# Shaping a nanobody against a DUF4864 domain

The surface this nanobody covers is a set of strands and a short stretch of loop, where charged arginines lie among leucine, valine, threonine and proline side chains. It belongs to a DUF4864 domain-containing protein from Rhodobacterales.

Target sequence: MLSLTAVLSGSATLSAVMAMAQEDRGAAIRSVIDRQLEAFRAGDLPRAYGFVSRRIRGQLHSPQLFAQLMLTGFPMVWDPKRVTFLPLRQDGGATRQRVLIRDAGGQTHVLEYDMADAGGTWQIDGVRTLPAVGLGLHRAARAE

Starting nanobody, 112 residues: EVQLVESGGGLVQAGGSLRLSCVASGITISDDAMAWYRQPPGNERDWVATIDGRIKVYADSVKGRFTVSRDNAKNTLYLQMNSLEPEDTATYYCWDEARDIWGQGTLVTVSS

The structures and outcomes here are all computed predictions, and none has been checked by experiment. Residues are numbered sequentially along each chain, without an antibody numbering scheme.

At the outset, the binder's CDR2 loop meets the target's Leu86, Arg102, Thr108 and Val110, while CDR1 reaches Arg102 and CDR3 touches Thr84. The framework joins in: its Trp47 rests on the target's Leu86 and Pro87, and its Asp60 pairs with the target's Arg89.

Every change is made in the binder. Each design is compared with the reference, the best design so far, beginning with the starting nanobody.

## Design 1

Changing aspartate 52 to histidine in CDR2 gets an unfavorable call for predicted binding. Asp52 forms a salt bridge with the target's Arg102 and both hydrogen-bonds to and leans on its Thr108. With histidine, the binder has no reliable placement. A bulkier, mostly neutral ring is probably a poor substitute for that compact negative charge.

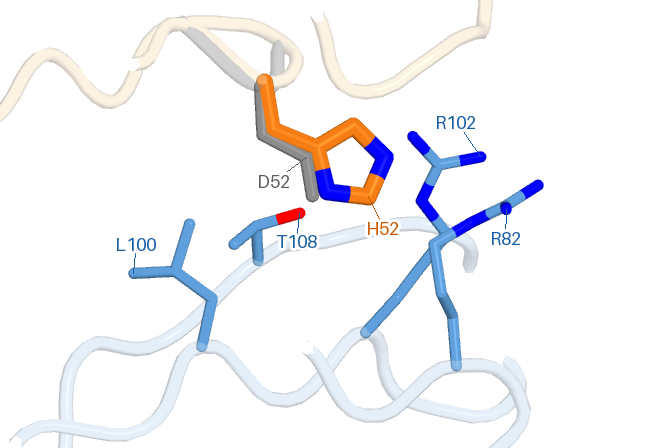
Aspartate 52 to histidine is overlaid on the reference pose near the target's Arg102 and Thr108, with the old side chain gray, the new one orange and target residues blue. Throughout, dashed lines are the polar contacts of just the one model drawn; the discussion ignores those that don't recur across predictions.

## Design 2

Relative to the reference, changing valine 57 to lysine and glutamate 97 to glutamine weakens the predicted association. Val57 in CDR2 lies against the target's Leu86, and Glu97 in CDR3 against its Thr84. The variant's position is uncertain. Lysine brings charge to a greasy contact and glutamine removes an acid facing an arginine-rich surface, so either could be responsible.

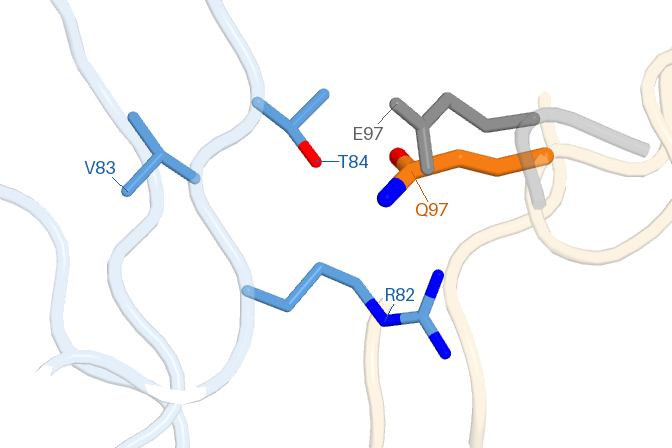
Glutamate 97 to glutamine is overlaid on the reference pose by the target's Arg82, Val83 and Thr84.

## Design 3

With aspartate 52 changed to glutamate and valine 57 to isoleucine, predicted affinity is reduced. Each change keeps the chemistry and adds one carbon, yet no dependable binding arrangement emerges. The original contacts, with the target's Arg102 and Thr108 at position 52 and Leu86 at position 57, may be sensitive to size.

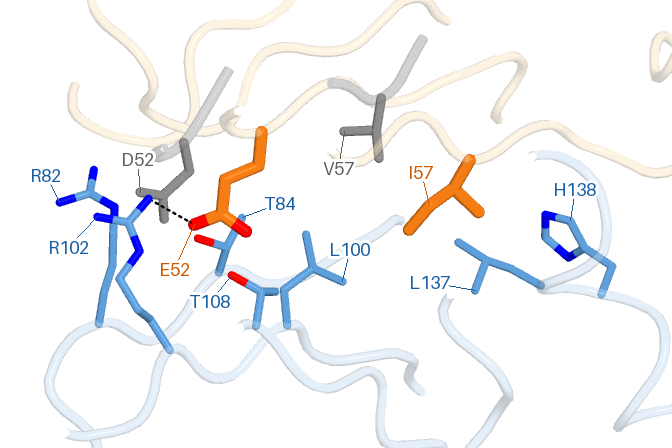
Aspartate 52 to glutamate and valine 57 to isoleucine appear with target residues including Arg82, Leu100, Arg102 and Thr108.

## Design 4

Predicted affinity after changing isoleucine 55 to valine turns out much higher. In CDR2, Ile55 touches the target's Thr108 and Val110, whereas Val55 touches only Thr108. Losing a contact does not explain the gain, though the shorter side chain may let the loop sit more comfortably. This design becomes the reference.

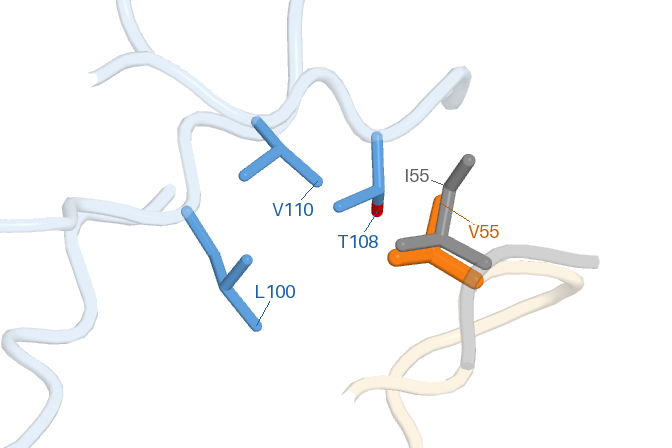
Isoleucine 55 to valine is shown beside the target's Leu100, Thr108 and Val110.

## Design 5

Changing aspartate 32 to glycine, alanine 33 to proline and threonine 50 to leucine likely makes a much looser binder. All three original residues only graze the target: Asp32 at Arg82, Ala33 at Arg82 and Thr84, and Thr50 at Leu86 and Leu100. The variant finds no convincing pose. Glycine and proline could distort CDR1, or leucine could crowd the interface from CDR2.

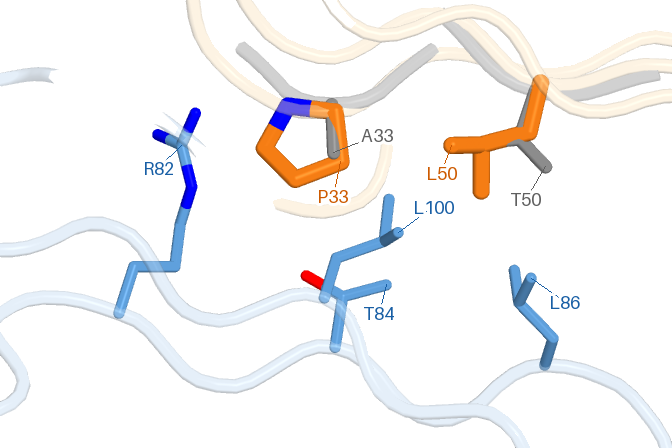
Threonine 50 to leucine and alanine 33 to proline are overlaid on the reference pose near the target's Arg82, Thr84, Leu86 and Leu100.

## Design 6

For aspartate 32 to leucine together with valine 55 to glutamate, the predicted effect on binding is strongly unfavorable. The model cannot place this binder with confidence. A nonpolar residue replaces a polar one near the target's Arg82, and a charge replaces the nonpolar contact with its Thr108. Both are plausible mismatches.

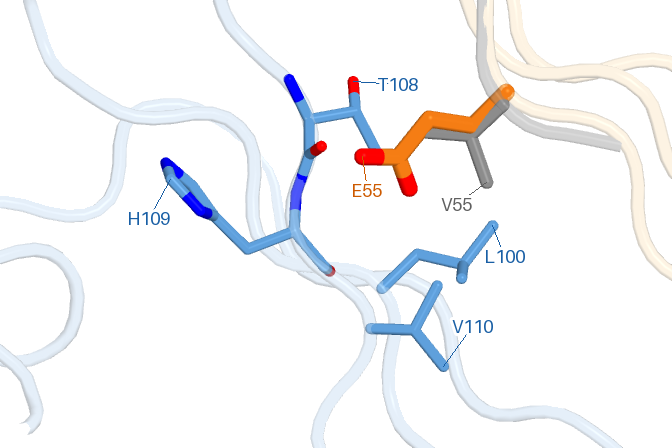
Valine 55 to glutamate is overlaid on the reference pose by the target's Leu100, Thr108 and Val110.

## Design 7

Changing threonine 50 to tyrosine greatly weakens the modelled association. Thr50 just brushes the target's Leu86 and Leu100, which might look like a gap to fill, but tyrosine alone leaves the pose unresolved. There is probably too little room for an aromatic ring, a reading that also fits the leucine in design 5.

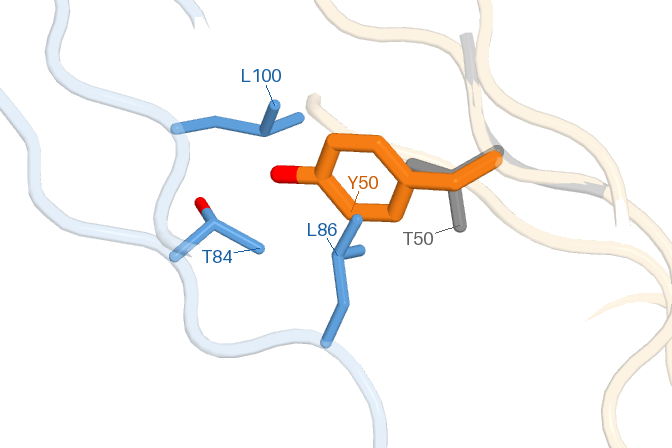
Threonine 50 to tyrosine is overlaid on the reference pose near the target's Thr84, Leu86 and Leu100.

## Design 8

After changing glycine 53 to glutamate and valine 55 to tyrosine, predicted affinity is sharply reduced. Gly53 lies at the edge of the target's Arg102, and Val55 rests on its Thr108. Although glutamate could in principle pair with the arginine, no trustworthy pose results. Added bulk at either position, or the loss of glycine's flexibility, may disturb CDR2.

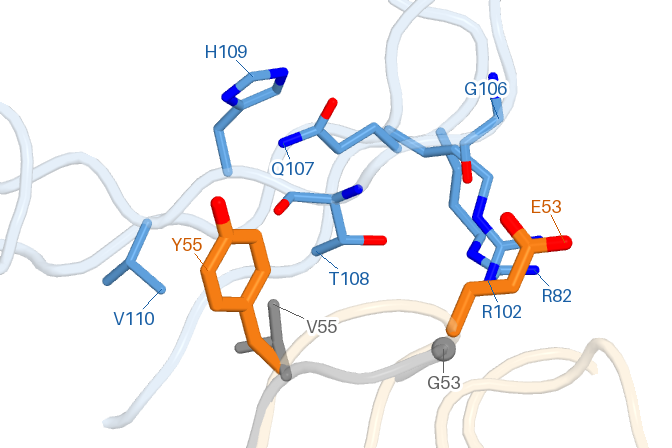
Valine 55 to tyrosine and glycine 53 to glutamate are overlaid on the reference pose by the target's Arg102, Thr108 and Val110.

## Design 9

With aspartate 31 changed to serine, alanine 33 to valine and valine 57 to serine, computed affinity comes out much lower. In the reference, Asp31 in CDR1 has a backbone hydrogen bond to the target's Arg82 and a salt bridge to its Arg102. Serine cannot form that bridge, and at position 57 it offers the target's Leu86 little nonpolar surface. Position 33, near Arg82 and Thr84, grows as well. With the pose in doubt, no single change can be blamed.

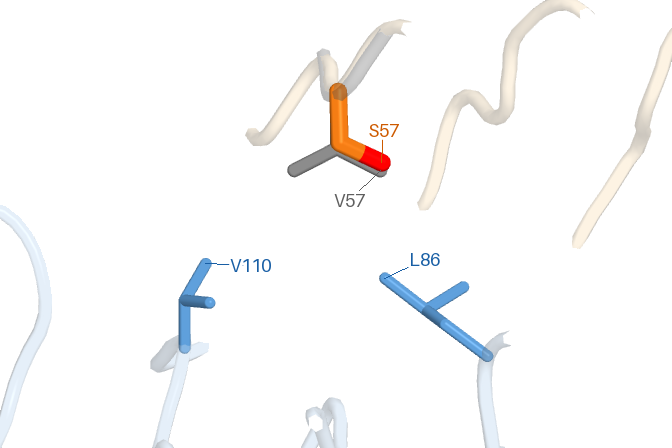
Valine 57 to serine is overlaid on the reference pose beside the target's Leu86 and Val110.

## Design 10

Changing aspartate 32 to lysine likely loosens binding a great deal. Asp32 has only glancing contact with the target's Arg82, yet the lysine variant has no clear docking position. Putting a long, positive side chain near an arginine plausibly causes repulsion.

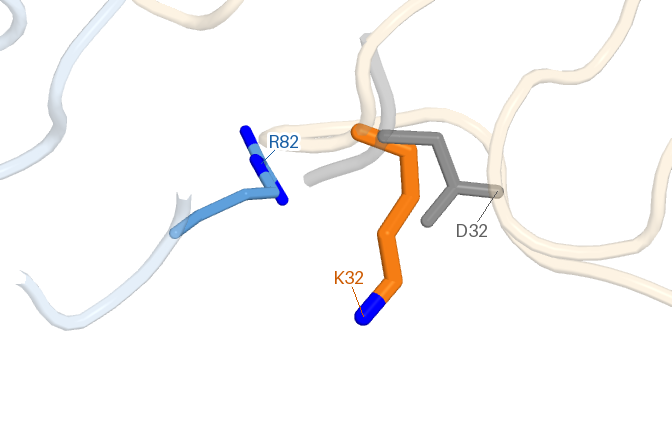
Aspartate 32 to lysine is overlaid on the reference pose next to the target's Arg82.

## Design 11

Changing alanine 33 to valine, arginine 54 to asparagine and arginine 99 to histidine earns a favorable prediction. Val33 now sits against the target's Arg82, which alanine only skimmed, while the binder's Glu97 loses its contact with the target's Thr84. Positions 54 in CDR2 and 99 in CDR3 make no lasting contact before or after.

The new packing may help, as may shedding two positive charges against a basic surface. Valine 33 was also in design 9, so its effect cannot be judged apart from its companions. All three changes enter the reference.

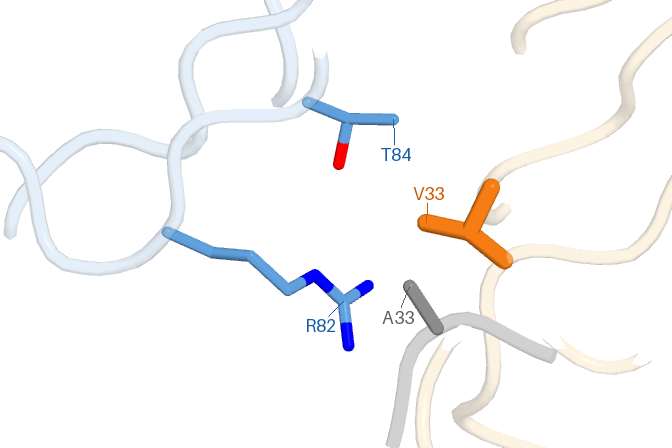
Alanine 33 to valine is shown with the target's Arg82 and Thr84.

## Design 12

Against the new reference, changing aspartate 52 to threonine greatly weakens the predicted association. Asp52 now bridges both Arg82 and Arg102 of the target while keeping its hold on Thr108. Threonine can hydrogen-bond but has no charge, and the binder loses its defined placement. The missing salt bridges are a likely cause.

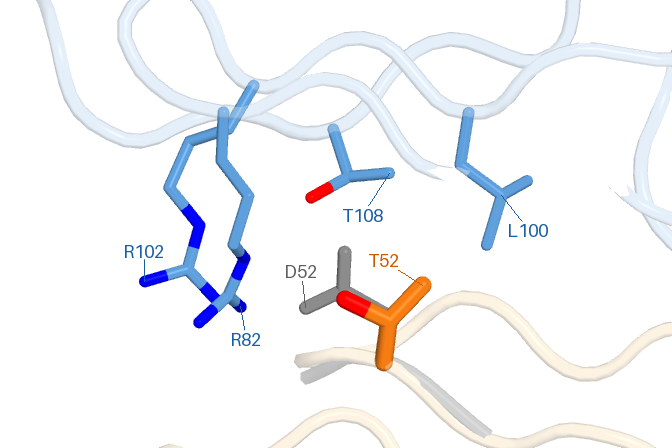
Aspartate 52 to threonine is overlaid on the reference pose among the target's Arg82, Arg102 and Thr108.

## Design 13

Predicted affinity after changing asparagine 54 to methionine is reduced. Neither residue has a persistent contact with the target, so the contacts offer no explanation. Asparagine may simply suit the shape of the CDR2 loop better.

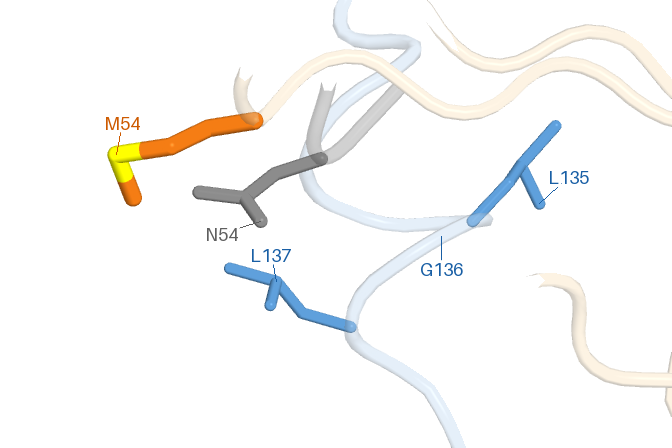
Asparagine 54 to methionine is shown with the target's Leu135, Gly136 and Leu137.

## Design 14

Changing asparagine 54 to valine and valine 55 to aspartate turns out to lower predicted affinity considerably. Asn54 has no regular partner, but Val55 rests on the target's Thr108 and Ala132. The variant's pose is unreliable. An acid may fit that contact poorly, echoing design 6, although valine at 54 could also strain the loop.

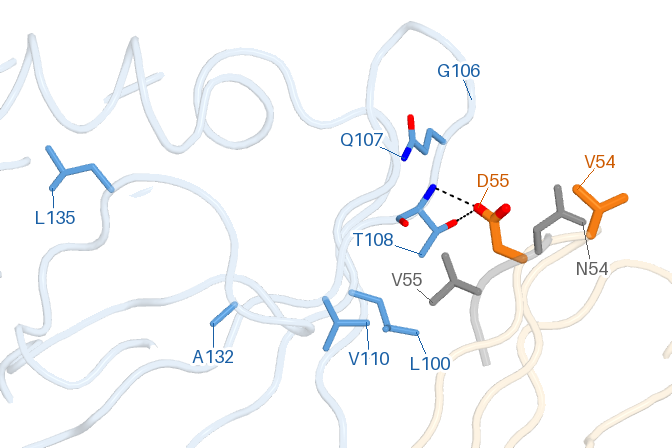
Valine 55 to aspartate and asparagine 54 to valine appear with target residues including Thr108, Val110 and Ala132.

## Design 15

Changing aspartate 32 to asparagine and lysine 56 to isoleucine likely makes a tighter binder. Asn32 grazes the target's Arg82 just as aspartate does, so a negative charge appears dispensable here. In CDR2, Ile56 gives up lysine's faint contact with the target's Ala132.

Elsewhere, the binder's Val57 gains contact with the target's Val110, while its framework Lys63 comes close to the like-charged Arg98 of the target. A slightly reseated CDR2 could account for the gain, but neither change can be credited alone. Both are carried into the reference.

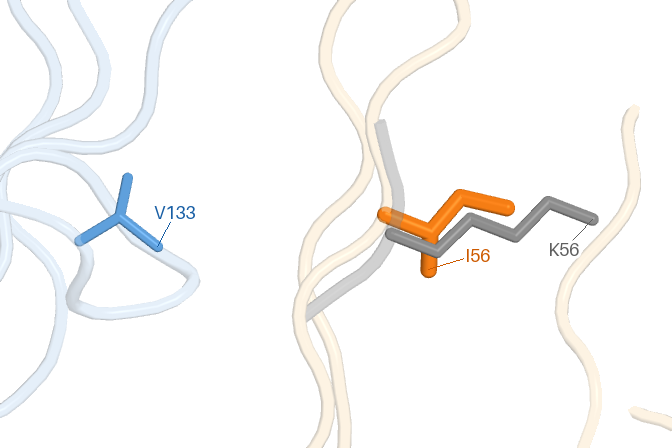
Lysine 56 to isoleucine is shown with the target's Val133.

## Design 16

For valine 57 to leucine, the predicted effect is strongly unfavorable. Leucine still touches the target's Leu86 and Val110, but the binder's Trp47 loses its contact with Leu86. The longer side chain seems to preserve its own packing at a neighbor's expense.

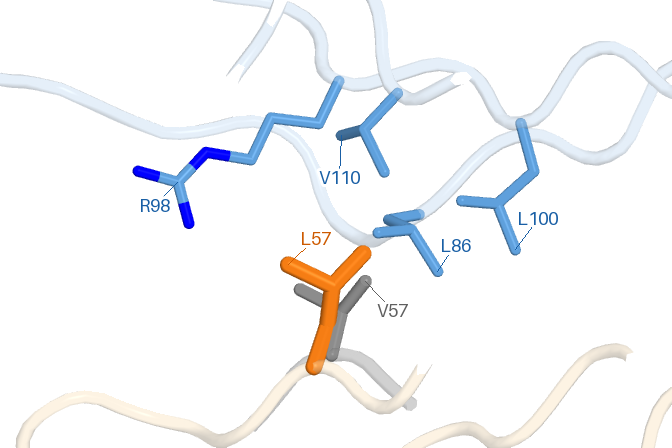
Valine 57 to leucine is shown among the target's Leu86, Arg98, Leu100 and Val110.

## Design 17

Changing aspartate 52 to glutamate, this time alone, greatly weakens the modelled association. Glutamate keeps the salt bridge to the target's Arg82 and lies against Arg82 and Thr108, but loses the Arg102 bridge and the Thr108 hydrogen bond. The binder's Val55 gains contact with the target's Ala132, which does not compensate. The extra carbon apparently carries the charge past its best position.

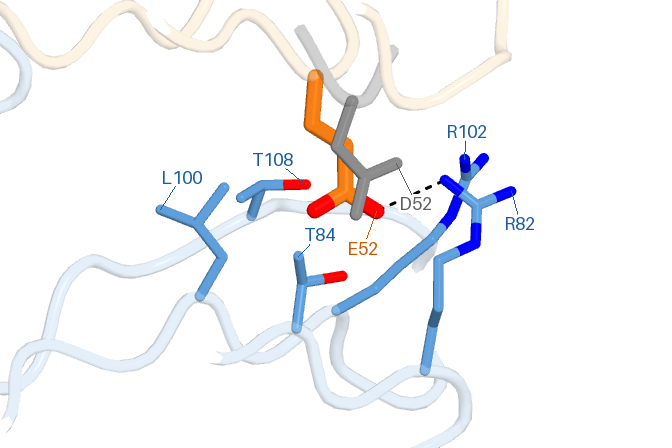
Aspartate 52 to glutamate is shown with the target's Arg82, Arg102 and Thr108.

## What this target wants

The best design overall is design 15, predicted to bind far better than the start and with a confidently modelled interface. It carries Asn32, Val33, Asn54, Val55, Ile56 and His99.

Final sequence: EVQLVESGGGLVQAGGSLRLSCVASGITISDNVMAWYRQPPGNERDWVATIDGNVIVYADSVKGRFTVSRDNAKNTLYLQMNSLEPEDTATYYCWDEAHDIWGQGTLVTVSS

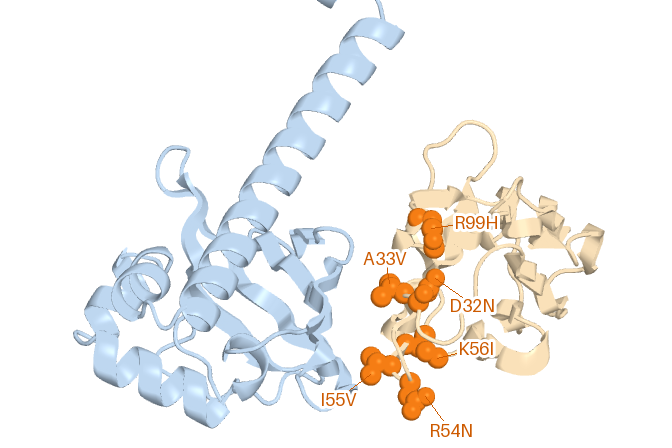
The final complex shows the target in pale blue and the binder in pale orange, with side chains that differ from the start as orange spheres.

The predictions favor precisely placed acids facing the target's arginines. Aspartate at binder position 52 has the strongest support: it engages Arg82, Arg102 and Thr108, and histidine, threonine and glutamate all fall short. The binder's Asp31 also bridges to Arg102 and its Asp60 to Arg89, though neither is tested alone.

Around those charges, the predictions favor compact side chains: valine at 33 against the target's Arg82, threonine at 50 against Leu86, valine at 55 against Thr108, and valine at 57 against Leu86 and Val110. These leave room for the binder's Trp47 to cover the target's Leu86 and Pro87. Small polar residues suit position 32, and asparagine is preferred to methionine at 54.

They disfavor lysine at 32 and extra bulk at 50, 55 or 57. Charges at 55 or 57 also look risky, although they appear only alongside other changes. On this surface, even one added carbon can cost a good deal of predicted affinity.